User: The target is a YgiT-type zinc finger domain protein from Paenibacillus.

Target sequence: MSSQCDRCKKEIIHMTTTSERPFNGGTLIVTDVPVTKCDCEEDVPLADSALMAGYARMLTTHNIVGNVTVSLKDIAKNFSLQDFLPRNAAL

Starting nanobody: QWQLVESGGGLVQAGGSLRLSCTASGFTSSILFMGWYRQTAGNEREWVAFILGFSVTNYADSVKGRFTISRDNAKNTVYLQMNSLKPEDTAVYYCAASLADEDELSWGQGTPVTVSS

Every structure and outcome here comes from prediction, with no binding measured.

Numbering each chain sequentially, what happens when the binder's Leu105 is mutated to Ile?

Model: Predicted affinity falls. Leu105, in CDR3, rests against target His62, and with Ile the binder cannot be placed reliably. Branching nearer the backbone may fit poorly, but the contacts do not establish a cause.

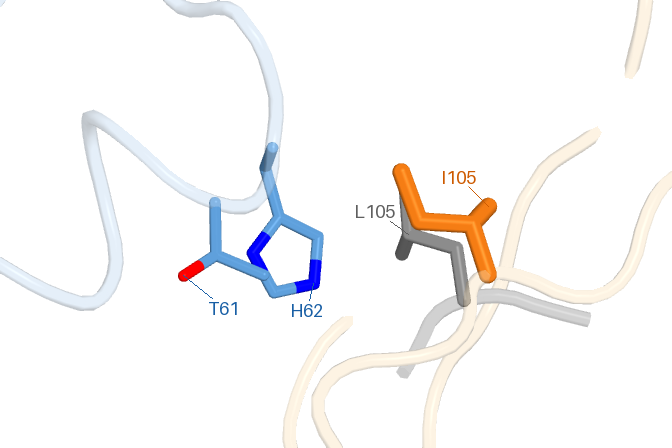
Leu105 to Ile near target Thr61 and His62, with the old side chain gray, the new one orange and target residues blue. Each close-up shows one of several predicted models, with close polar atoms joined by dashes; the discussion ignores those that don't recur across predictions.

User: What about Ser98 to Ile?

Model: This mutant is a far poorer predicted binder. Ser98 in CDR3 hydrogen bonds to target His62. Ile removes the hydroxyl and adds bulk, either of which could explain why no dependable complex emerges.

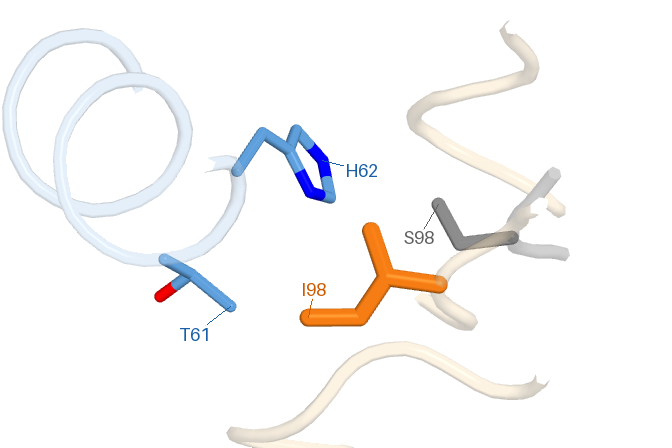
Ser98 to Ile beside target Thr61 and His62.

User: And Asp103 to Thr with Leu105 to Asp?

Model: Predicted affinity is much lower, and the binding geometry becomes uncertain. Thr cannot keep the salt bridge from CDR3's Asp103 to target Arg57, while Asp puts a charge where Leu105 meets target His62. Their effects cannot be separated.

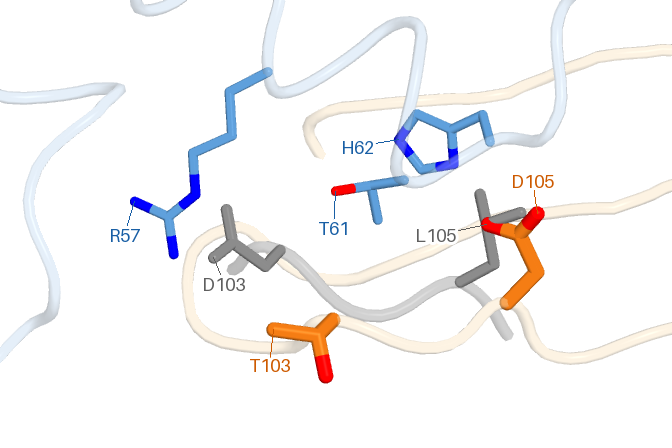
Asp103 to Thr and Leu105 to Asp near target Arg57, Thr61 and His62.

User: How does Phe50 to Leu fare?

Model: It is far inferior by the score. Phe50 in CDR2 lies against target Leu59 and Ile64, and the mutant has no convincing placement. Leu is also hydrophobic, so this patch probably needs the ring's size or shape.

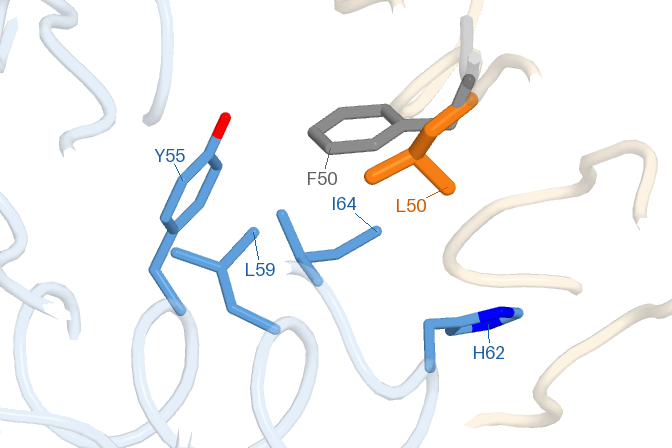
Phe50 to Leu among target Tyr55, Leu59, His62 and Ile64.

User: What does Asn58 to His do?

Model: It is predicted to boost binding, and this mutant becomes the parent. Asn58 in CDR2 only grazes target Tyr55, Val68 and Thr69. His hydrogen bonds to that tyrosine and packs against the valine, suggesting that a polar ring suits a site offering both a hydroxyl and a hydrophobic surface.

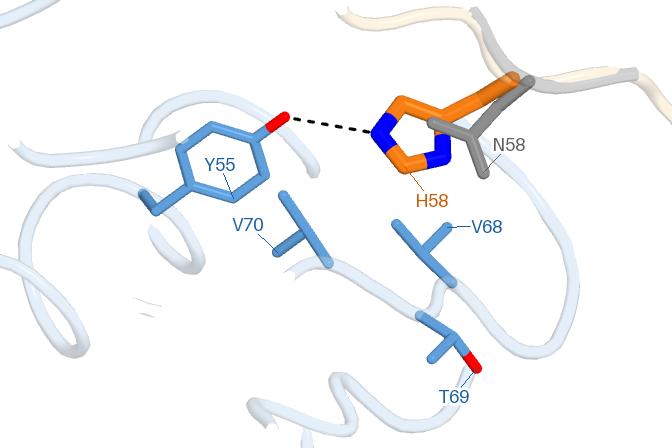
Asn58 to His with target Tyr55, Val68, Thr69 and Val70.

User: What about Phe33 to Leu with Asp103 to Gln?

Model: Predicted affinity falls sharply, leaving no trustworthy complex. In the parent, Phe33 of CDR1 contacts target His62 and Ile64, and Asp103 pairs with target Arg57. Losing either the ring or the charge could be responsible.

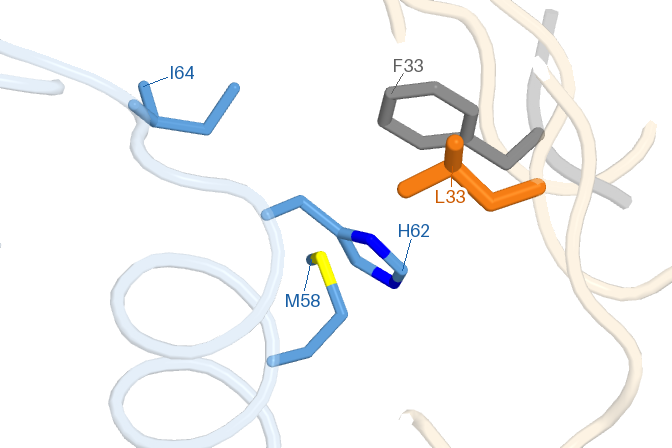
Phe33 to Leu near target Met58, His62 and Ile64.

User: And Phe33 to Ser with His58 to Ile?

Model: The pair is predicted to diminish binding greatly, and the binder's position is unresolved. Ser offers little to replace the ring against target His62 and Ile64, and Ile cannot hydrogen bond to target Tyr55. Both losses may matter.

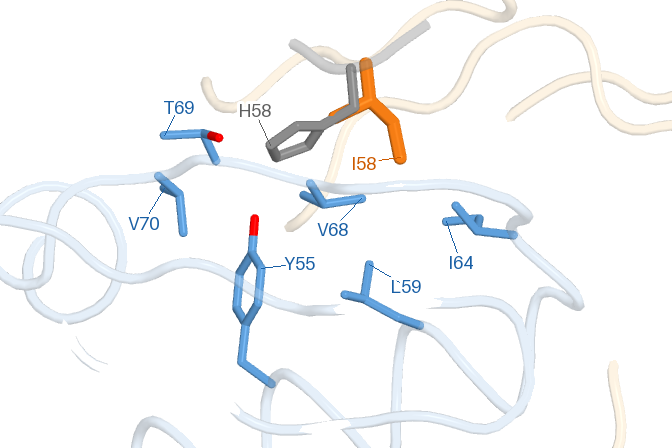
His58 to Ile near target Tyr55, Val68 and Val70.

User: How about His58 to Met with Leu105 to Tyr?

Model: This mutant is far inferior by the score and cannot be docked with confidence. Met lacks the polar ring that engages target Tyr55 and Val68, while Tyr adds bulk beside target His62. Neither can be blamed alone.

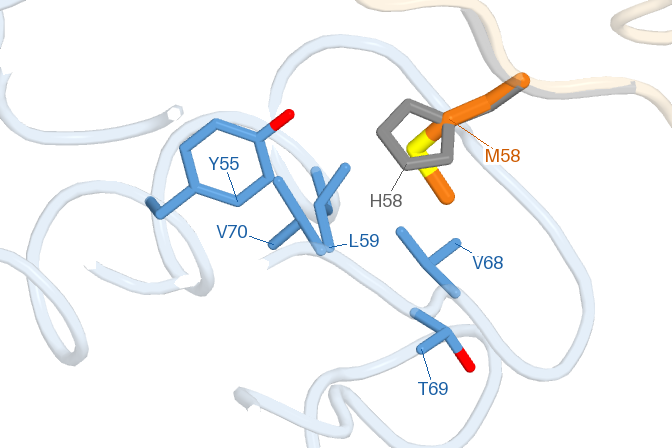
His58 to Met, overlaid on the parent's pose, with target Tyr55, Val68 and Val70.

User: What follows from Ser55 to Arg with Ser98 to Met?

Model: Predicted affinity is far lower. In this parent, Ser55 of CDR2 only brushes target Asn78, and Ser98 is in marginal contact with target His62. Long side chains may crowd these spots, though the modelled complex is too uncertain to show it.

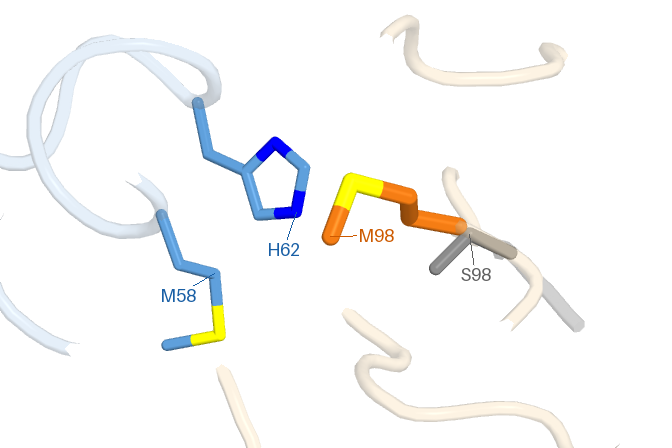
Ser98 to Met beside target Met58 and His62.

User: And Ala100 to Tyr with Asp101 to Gly?

Model: This is a better predicted binder, and both CDR3 mutations are carried forward. Tyr100 packs against target Asp83, which Ala hardly reaches. Gly101 forms a backbone-to-backbone hydrogen bond with target Arg87, which Asp only skims, perhaps because glycine lets the loop bend more freely. Binder Val56 also gains contact with target Phe79, and binder Asp103 with target Thr61. This mutant alone cannot apportion the credit.

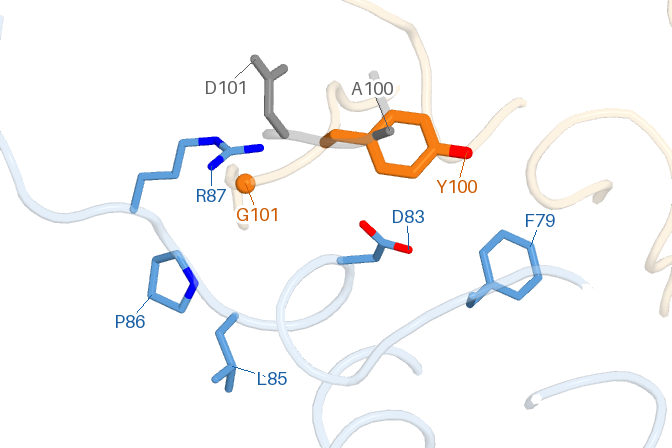
Ala100 to Tyr and Asp101 to Gly near target Phe79, Asp83 and Arg87.

User: What does His58 to Trp do?

Model: Predicted affinity falls steeply. Binder His58 hydrogen bonds to target Tyr55 and sits against target Val68 and Val70. Trp yields no reliable arrangement, plausibly because its double ring is too large for the site.

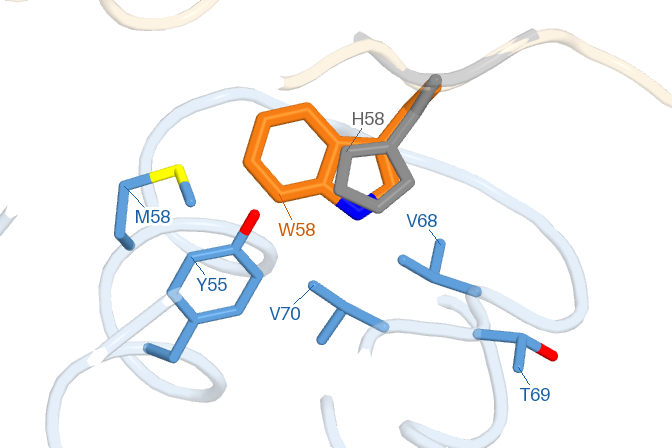
His58 to Trp, overlaid on the parent's pose, with target Tyr55, Val68 and Val70.

User: What about Leu52 to Phe with His58 to Thr?

Model: The mutant is a much poorer predicted binder, with no clear binding mode. Leu52 in CDR2 nestles among target Tyr55, Met58 and Phe79, where Phe may be too bulky. Thr may equally be too short to reproduce the histidine's bond to target Tyr55.

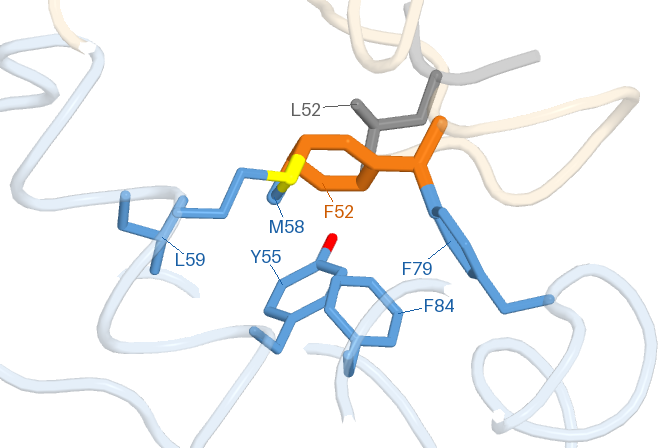
Leu52 to Phe among target Tyr55, Met58 and Phe79.

User: How do Leu32 to Phe and Val56 to Ile fare together?

Model: Predicted affinity rises, making this the new parent. In CDR1, Leu32 packs only against target Phe79, whereas Phe also reaches target Met58, Asp83 and Phe84. In CDR2, Ile56 keeps the valine's contact with target Phe79 and adds target Val70, Asp74 and Ile75. Binder Leu52 picks up target Phe84 too. Both larger side chains seem to fill out a mostly hydrophobic surface, though their separate contributions are unknown.

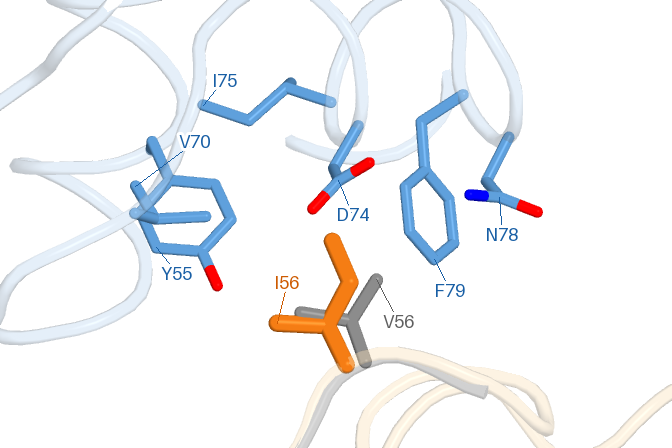
Val56 to Ile with target Val70, Asp74, Ile75 and Phe79.

User: And Phe33 to Leu with Gly101 to Tyr?

Model: It is far inferior by the score. Leu33 keeps target His62 but loses target Met58 and Ile64. Tyr101 trades the backbone bond to target Arg87 for packing against target Met58, Phe84 and Leu85 and hydrogen bonds to target His62 and Phe84. Binder Phe50 shifts from target Met58 and Leu59 to His62, binder Leu52 loses target Phe84, and binder Phe54 gains target Asn78. The new contacts apparently cannot make up for the disturbed hydrophobic packing.

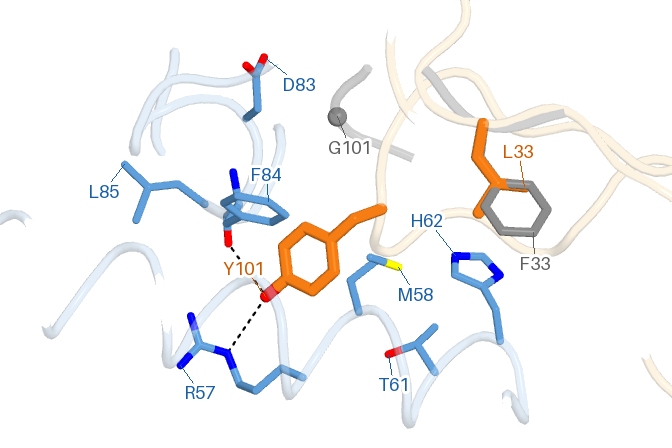
Phe33 to Leu and Gly101 to Tyr, with the parent overlaid on the mutant's pose, near target Met58, His62, Phe84 and Leu85.

User: What about Phe32 to Leu with Ser98 to Tyr?

Model: Together they are predicted to diminish binding severely, and no credible complex results. Leu gives up the ring spanning target Met58, Phe79, Asp83 and Phe84. Earlier parents bind with Leu32 in the predictions, so suspicion leans toward bulky Tyr replacing the serine bonded to target His62.

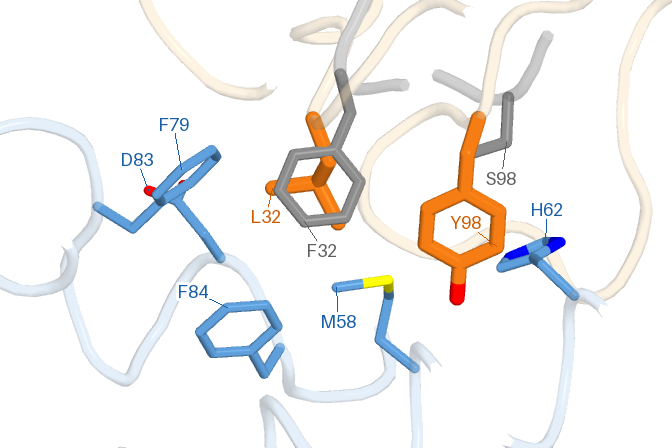
Phe32 to Leu and Ser98 to Tyr near target Met58, His62, Phe79 and Phe84.

User: How about Tyr100 to Ser with Gly101 to Asp?

Model: Predicted affinity is lower. Ser100 retains a backbone hydrogen bond to target Arg87 but loses the tyrosine's packing against target Phe79 and Asp83. Asp101 forfeits the glycine's bond to that arginine, although binder Asp103 gains one. Binder Phe33 and Leu52 also lose target Ile64 and Phe84, respectively.

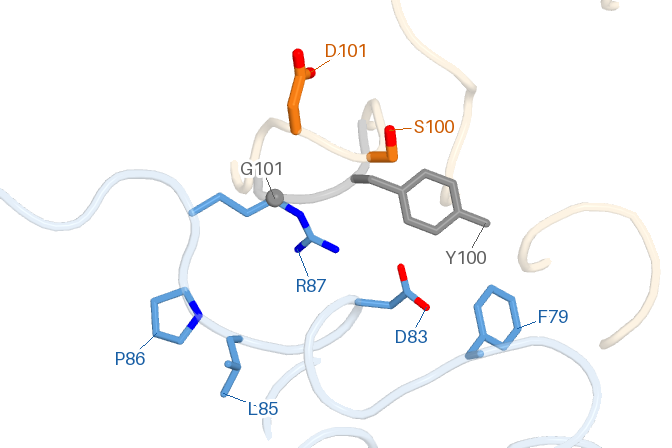
Tyr100 to Ser and Gly101 to Asp near target Phe79, Asp83 and Arg87.

User: What does Leu105 to Ser do?

Model: Predicted affinity is essentially unchanged, and the parent stays. Ser scarcely reaches target His62, and binder Ile56 loses target Ile75. The leucine's packing against that histidine thus looks dispensable here, so its loss alone seems unlikely to explain the earlier Ile result.

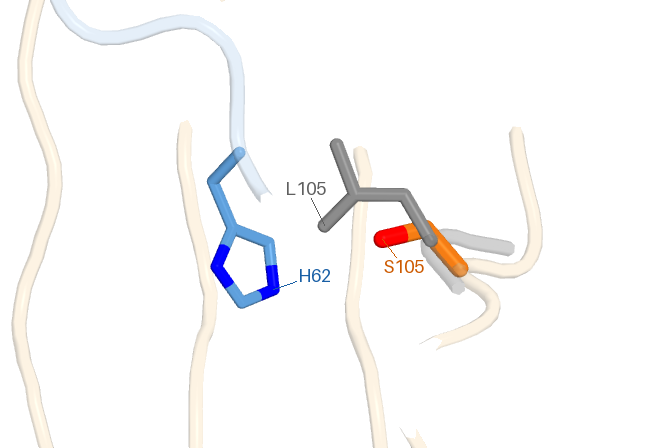
Leu105 to Ser beside target His62.

User: And Gly101 to Asp by itself?

Model: Predicted affinity falls sharply. The backbone bond to target Arg87 disappears, and binder Phe32, Phe33 and Phe50 lose target Asp83, Ile64 and Met58, respectively. Binder Trp47 gains a hydrogen bond to the backbone of target Val65. This isolates glycine as important, probably for the loop's shape. The contacts do not clearly explain why Asp costs less alongside Ser100.

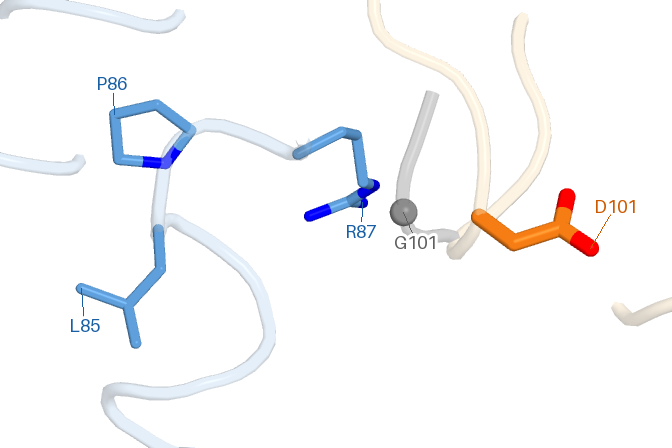
Gly101 to Asp near target Leu85, Pro86 and Arg87.

User: What about Phe33 to Ser with Phe50 to Trp?

Model: This is a poorer predicted binder. Ser33 loses the ring's packing against target Met58, His62 and Ile64. Trp50 keeps target Ile64 but exchanges target Met58 and Leu59 for His62, packing against it and hydrogen bonding to its backbone. Binder Leu52 and Ile56 also shed contacts. New hydrogen bonds from binder Tyr37 and Phe54 to target Asn63 and Asn78, respectively, may soften the loss.

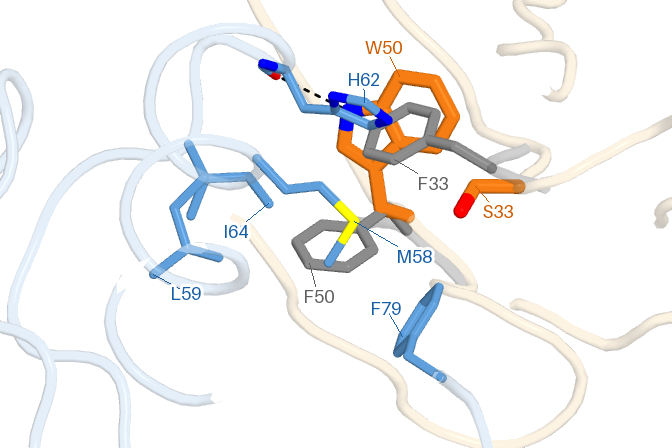
Phe33 to Ser and Phe50 to Trp among target Met58, Leu59, His62 and Ile64.

User: Which design ranks highest, and what does this target want from a binder?

Model: The top design carries Leu32 to Phe, Val56 to Ile, Asn58 to His, Ala100 to Tyr and Asp101 to Gly. It is far superior to the start by the score, with a confidently predicted interface.

Its sequence: QWQLVESGGGLVQAGGSLRLSCTASGFTSSIFFMGWYRQTAGNEREWVAFILGFSITHYADSVKGRFTISRDNAKNTVYLQMNSLKPEDTAVYYCAASLYGEDELSWGQGTPVTVSS

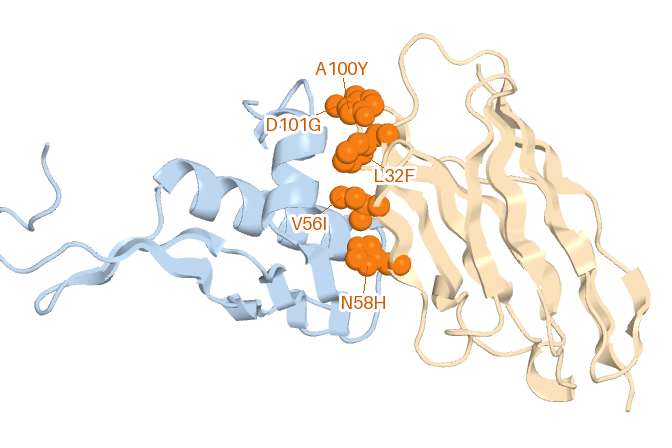
The whole complex, with the target pale blue, the binder pale orange and side chains that differ from the start as orange spheres.

The predictions favor hydrophobic coverage of target Met58, Leu59, Ile64, Ile75, Phe79 and Phe84, supplied by Phe at binder positions 32, 33 and 50, Leu at 52 and Ile at 56. Of these, only Phe50 is tested alone. Framework Trp47 and Tyr37, never varied, engage target Ile64 and His62.

Around that core, they favor binder His58 for target Tyr55, small polar Ser98 for target His62, and Gly101 for the backbone of target Arg87. Binder Asp103, paired with target Arg57, and binder Tyr100 have less direct support, while position 105 tolerates Ser.

They argue against shrinking the core aromatics, adding bulk at binder position 98, or placing Trp at 58, Asp at 101 or Ile at 105.